# Side-chain replacements in a minibinder against an ACT domain-containing protein

A glycine, the one residue with no side chain, lies midway along the strand that this target offers to a binder. The target is an ACT domain-containing protein from the Terrabacteria group, and the sequence may represent a single domain of it. All structures and outcomes here are model predictions, and experiments might show different effects on binding.

Target sequence: MVDERWVFVIKVHDKPGALTAIASVFSSRGVSVDTTLGSSAAGLLEAPSTIVLSFHATERKKETLLRTLARLQQVVQVEAYPYTARELRSIAIVRVSPDEKMADLPREVHTEIISESGDSKTVLLTGATRAVDRAVHSLQERGTLKDVVSAVMAV

Starting minibinder, 65 residues: MSEFEKAKKEAFELAKKYGVDKLAVLTRETEEGEPFAFMLASDNLELAAEVQKILDEAVKREASQ

At the start, the binder's second strand paired with the target's backbone around Gly38. Its second helix lay against target Pro16, Leu19 and Ala23, and binder Lys22 formed a salt bridge with target Asp147. Each step altered the current lead, the best design so far, and was compared with it.

## 1. Binder position 46

Replacing glutamate 46 with aspartate was strongly favored by the calculation, and the variant became the current lead. In the second helix, the glutamate had grazed target Ala23 and Ser27, while the shorter aspartate grazed only Ala23. Binder Phe38 and Met39 gained contact with target Ser39, and binder Gln52 with target Pro16. These modest changes did not readily explain so large an effect.

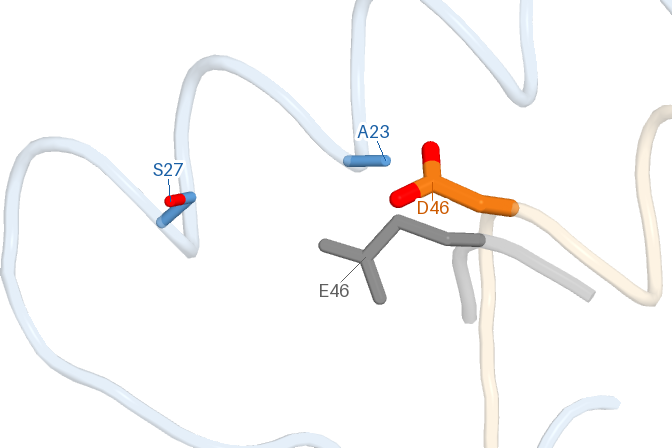
Glutamate 46 to aspartate near target Ala23 and Ser27, with the old side chain gray, the new one orange and target residues blue. In every panel, a dashed line is a polar contact in that particular model; some don't hold up in repeat predictions, and the text doesn't count them.

## 2. Binder position 39

The calculation strongly disfavored methionine 39 to valine. The methionine had reached from the second strand to target Leu37 and Ser39, but the variant could not be placed reliably. Valine, which branches next to the backbone, may have been too short to fill that space.

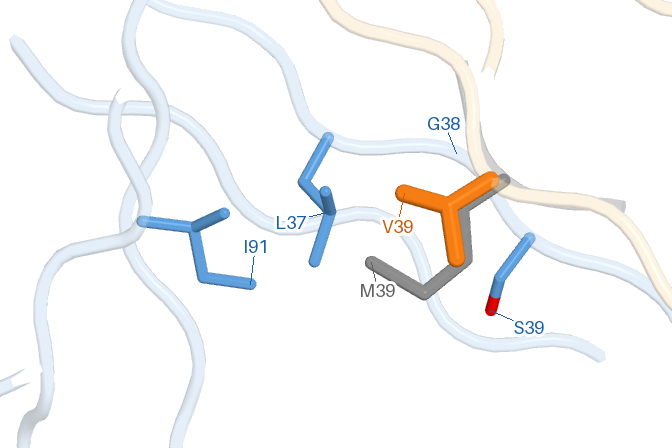
Methionine 39 to valine, with target Leu37, Gly38, Ser39 and Ile91.

## 3. Binder position 37

Alanine 37 to tyrosine was strongly disfavored. The alanine, also in the second strand, had rested against target Ala41. With tyrosine no dependable binding arrangement emerged, perhaps because the rigid ring crowded the paired strands.

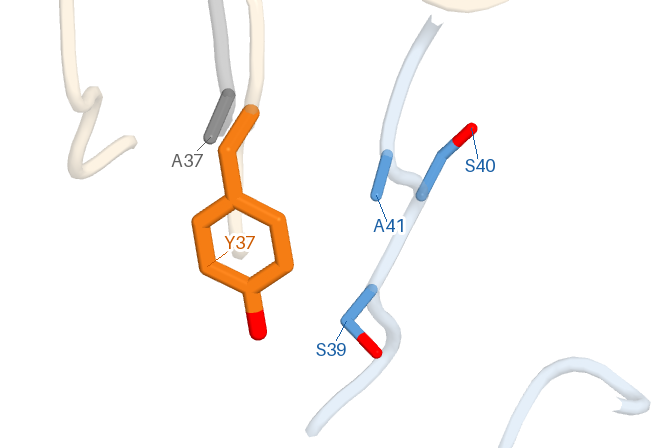
Alanine 37 to tyrosine, with target Ser39, Ser40 and Ala41.

## 4. Binder position 42

Changing serine 42 to tyrosine was disfavored by the calculation. The serine's backbone had hydrogen-bonded to target Thr36, whereas the tyrosine lay against target Thr35 and Val149. Binder Phe36 and Phe38 lost their backbone bonds to target Ala42 and Ser40. New links from binder Pro35 to target Ala42 and binder Arg28 to target Glu112 apparently did not offset the disturbed pairing.

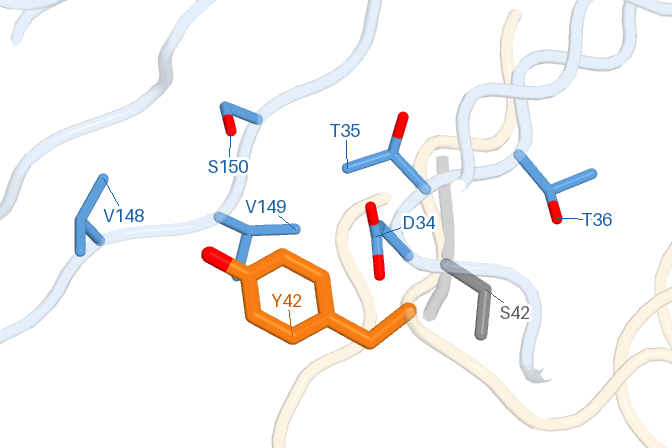
Serine 42 to tyrosine, with target Asp34 to Thr36 and Val148 to Ser150.

## 5. Binder position 35

Proline 35 to tyrosine was favored and was carried forward. The proline had only brushed target Ala42, while the tyrosine settled against target Ala41. The binder also shifted, so that its Phe36 paired with target Ser40 instead of Ala42, and its Phe38 with target Gly38. The benefit may have come from this new strand register as much as from the ring.

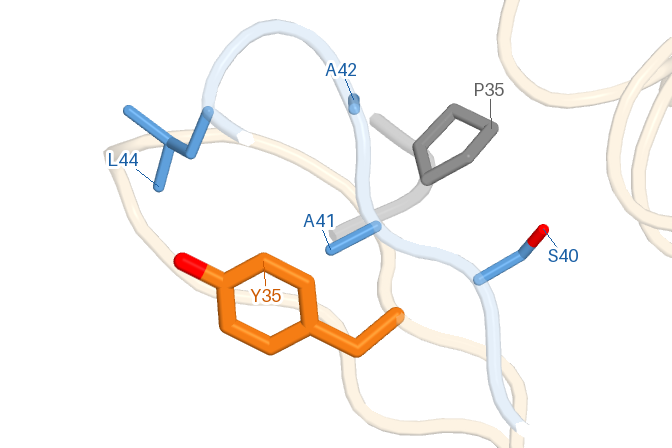
Proline 35 to tyrosine near target Ser40, Ala41, Ala42 and Leu44, with the old binder laid onto the new pose.

## 6. Binder position 40

The calculation disfavored leucine 40 to asparagine. Both residues made the same backbone hydrogen bond with target Thr36, and binder Lys22 gained a bond to the backbone of target Val148, so the contacts did not explain the result. A polar side chain may have supported the binder's own core less well.

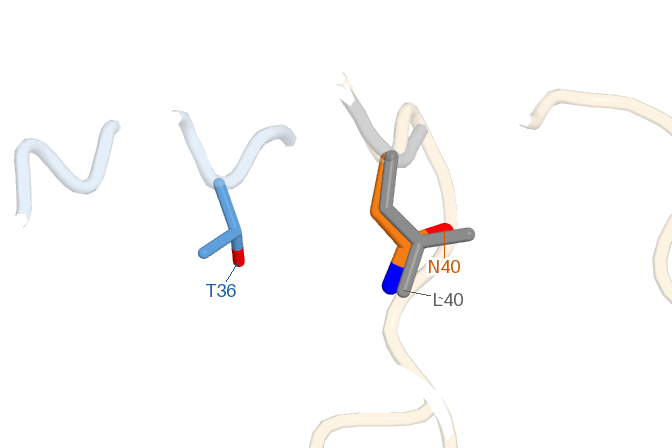
Leucine 40 to asparagine, with target Thr36.

## 7. Binder position 41

Alanine 41 to glutamate was favored, giving a new lead. The alanine had scarcely reached target Asp34 and Thr35. The longer glutamate lay along Thr35 and hydrogen-bonded to both the backbone and side chain of target Ser150, plausibly tying the binder's strand to another target strand. Binder Lys22 also bonded to the backbone of target Val148, although binder Asp56 lost its hydrogen bond to target Ser40.

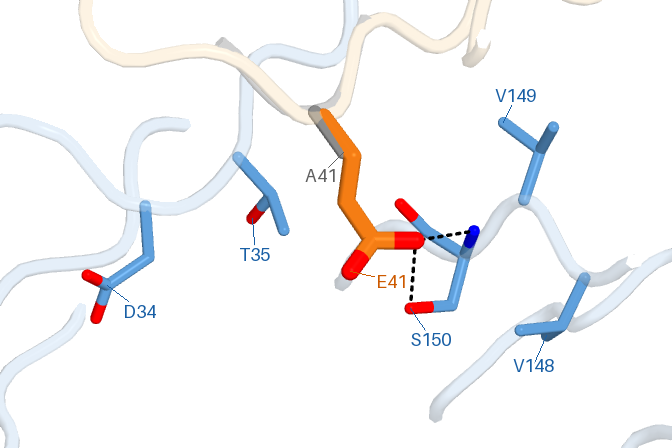
Alanine 41 to glutamate, with target Asp34, Thr35 and Val148 to Ser150.

## 8. Binder position 41

Glutamate 41 to glutamine made no clear difference, and the lead kept glutamate. Glutamine retained the contact with target Thr35 and the bond to the backbone of target Ser150, but not the bond to its side chain. Reach and a polar tip therefore seemed more important than charge.

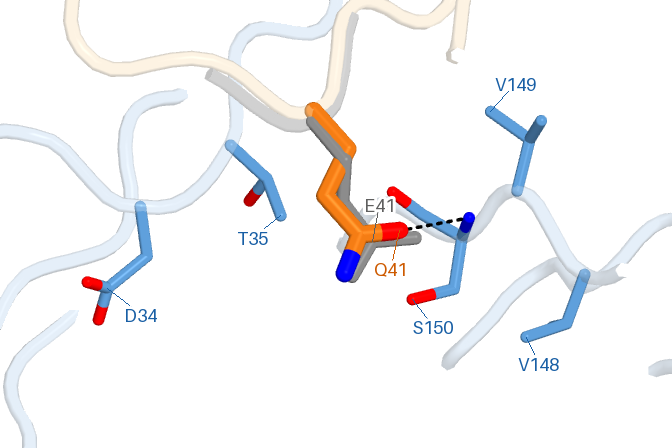
Glutamate 41 to glutamine, with target Asp34, Thr35 and Val148 to Ser150.

## 9. Binder positions 34, 37 and 64

Glutamate 34 to proline, alanine 37 to leucine and serine 64 to alanine were together favored by the calculation, and all entered the lead. Binder Leu37 made hydrophobic contact with target Leu37, which the alanine had only skimmed. The proline lightly met target Ser40 and Ala41, where the glutamate had made no lasting contact, and position 64 stayed off the interface. Binder Asp56 regained its bond to target Ser40. The leucine was a plausible contributor, but no variant isolated it.

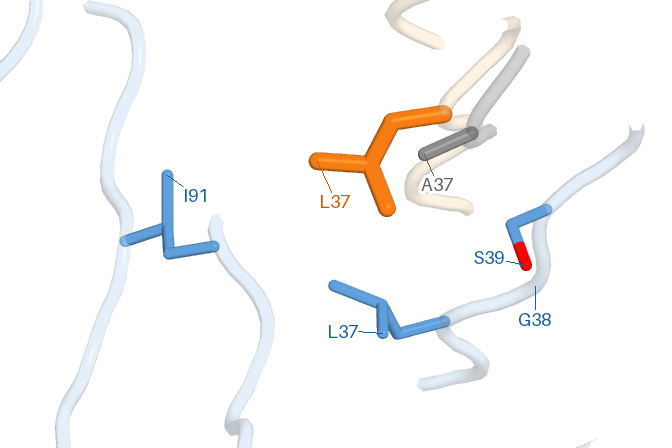
Alanine 37 to leucine, with target Leu37, Gly38, Ser39 and Ile91.

## 10. Binder position 22

Lysine 22 to tryptophan was strongly disfavored. From its loop, the lysine had formed a salt bridge with target Asp147 and a hydrogen bond to the backbone of target Val148. Tryptophan merely leaned on target Asp147 and Val149, suggesting that bulk could not substitute for a positive charge here.

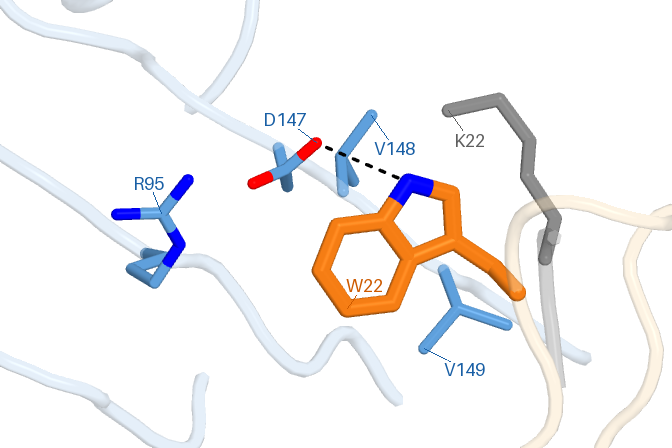
Lysine 22 to tryptophan, with target Arg95, Asp147, Val148 and Val149.

## 11. Binder positions 12, 39 and 46

The combination of phenylalanine 12 to leucine, methionine 39 to leucine and aspartate 46 to glutamate was neither favored nor disfavored, and was not kept. Position 12 made no lasting target contact. The methionine had by now nestled among target Ile91, Ile93, Val149, Ser150 and Ala151, and leucine exchanged Ile93 for target Leu37. Either acid at position 46 only grazed target Thr20 and Ala23, so the advantage seen in step 1 may have depended on the earlier pose.

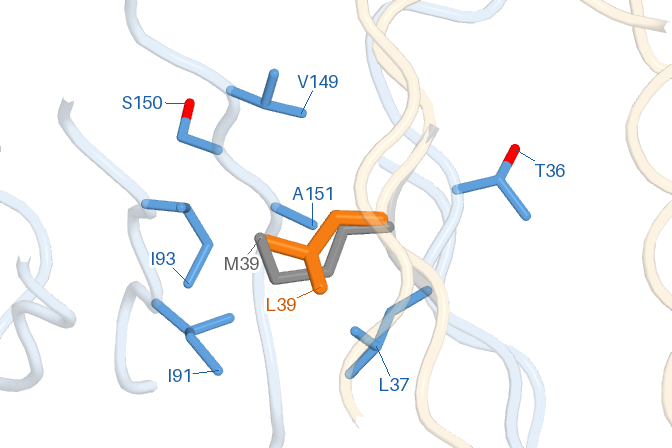
Methionine 39 to leucine, with target Leu37, Ile91, Ile93 and Val149 to Ala151.

## 12. Binder positions 12, 27 and 39

The calculation was indifferent to phenylalanine 12 to leucine, threonine 27 to glycine and methionine 39 to leucine together, so the lead stood. Positions 12 and 27, in the first helix and first strand, did not engage the target before or after. Binder Leu39 repeated its contacts from step 11, and binder Ala48 lost touch with target Thr36.

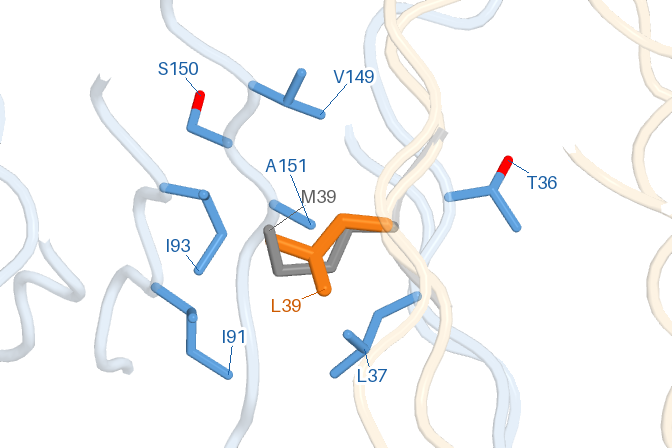
Methionine 39 to leucine, with target Thr36, Leu37, Ile91, Ile93 and Val149 to Ala151.

## 13. Binder position 55

Leucine 55 to glutamate was strongly disfavored by the calculation. The leucine, in the second helix, had only brushed target Ser40, yet the variant had no reliable placement. The charge may have upset the helix's hydrophobic fit against the binder's own sheet.

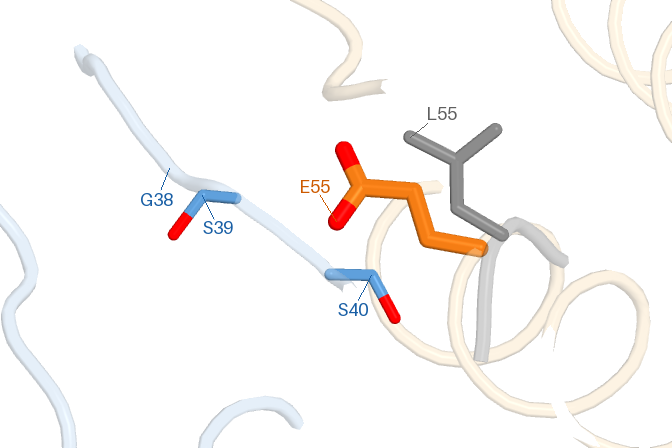
Leucine 55 to glutamate near target Gly38, Ser39 and Ser40, with the variant laid onto the earlier design's pose.

## 14. Binder position 21

Aspartate 21 to serine had no appreciable effect and was not adopted. Although this loop position adjoined binder Lys22, neither side chain made lasting contact with the target.

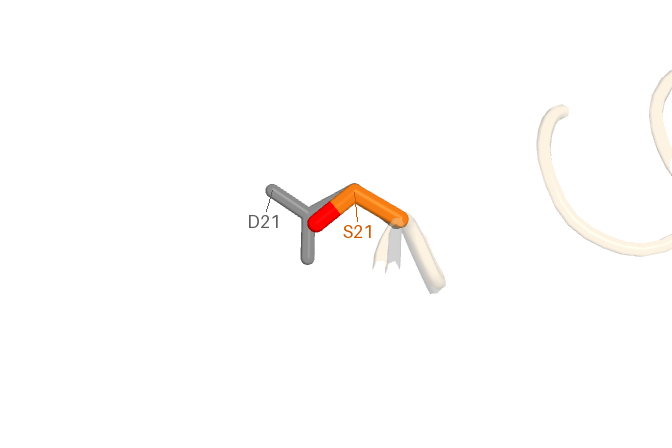
Aspartate 21 to serine, with no target residue close enough to be drawn.

## 15. Binder position 39

On its own, methionine 39 to leucine was neutral, and methionine stayed. Leucine again traded target Ile93 for target Leu37 while keeping the other contacts. It extends farther than valine, which may explain its tolerance, although valine was tried before the binder shifted.

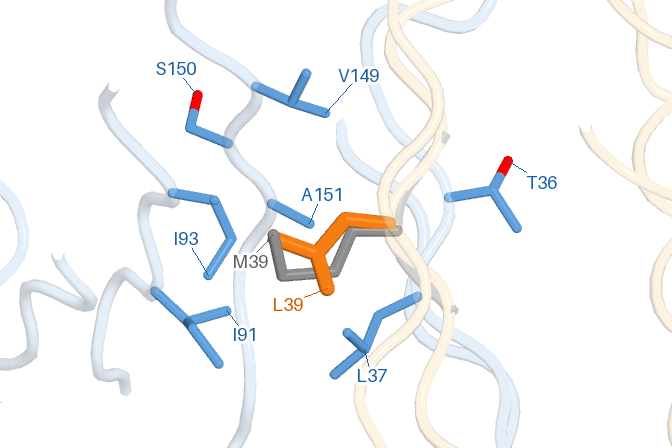
Methionine 39 to leucine alone, with target Leu37, Ile91, Ile93 and Val149 to Ala151.

## 16. Binder position 59

The calculation showed no preference on changing valine 59 to isoleucine, and valine was retained. Both lay against target Ser40, Ala41, Ala42 and Leu45 from the second helix. The extra carbon found no new partner.

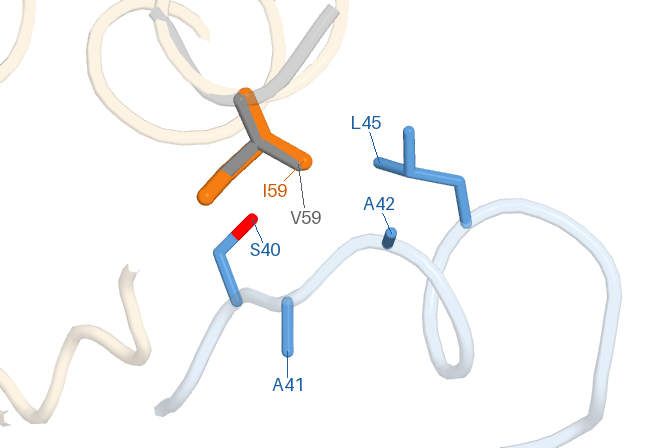
Valine 59 to isoleucine, with target Ser40, Ala41, Ala42 and Leu45.

## 17. Binder position 56

Aspartate 56 to valine was disfavored. The aspartate had hydrogen-bonded to target Ser40 and touched target Leu45, whereas valine only grazed target Asp14. Binder Glu41 also lost close contact with target Val149 and Ser150. The missing hydrogen bond was probably only part of the cause, since step 7 had been favored despite losing it.

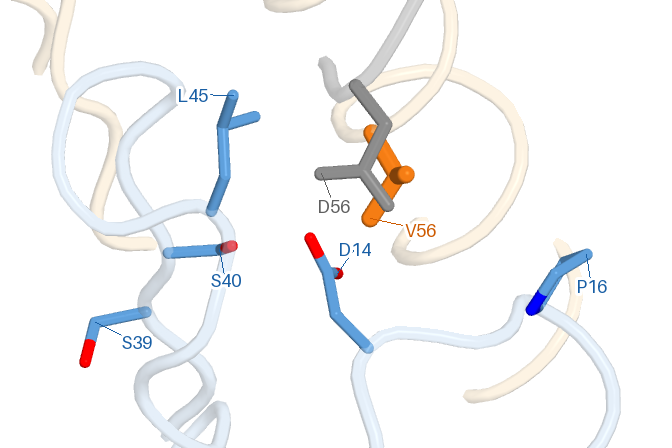
Aspartate 56 to valine, with target Asp14, Pro16, Ser39, Ser40 and Leu45.

## What the predictions favored

The best design was the lead from step 9, carrying Pro34, Tyr35, Leu37, Glu41, Asp46 and Ala64. It was strongly favored over the start, and its interface was predicted with confidence.

Final sequence: MSEFEKAKKEAFELAKKYGVDKLAVLTRETEEGPYFLFMLESDNLDLAAEVQKILDEAVKREAAQ

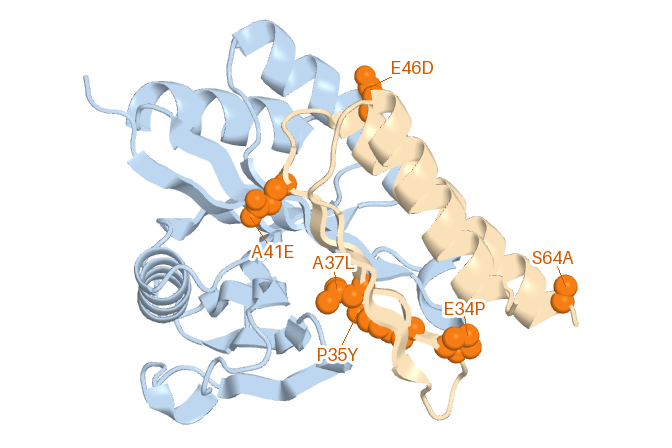
The final complex, with the target pale blue, the binder pale orange and side chains that differ from the start as orange spheres.

The predictions favored a paired strand, with binder Phe36, Phe38, Leu40 and Ser42 bonded through their backbones to target Ser40, Gly38, Thr36 and Asp34. Along that strand, they preferred tyrosine at position 35, methionine or leucine at 39 against the hydrophobic patch around target Ile91 and Val149, and glutamate or glutamine at 41 to reach target Ser150. Leucine at 37 was favored as part of a group.

On the flanks, the predictions favored binder Lys22 opposite target Asp147, binder Asp56 beside target Ser40, and valine or isoleucine at 59. Aspartate at 46 was clearly preferred only in the early pose. The replacements to avoid, by these calculations, were tyrosine at 37 or 42 and valine at 39 (all tried before the shift), tryptophan at 22, valine at 56, and polar substitutes for binder Leu40 and Leu55.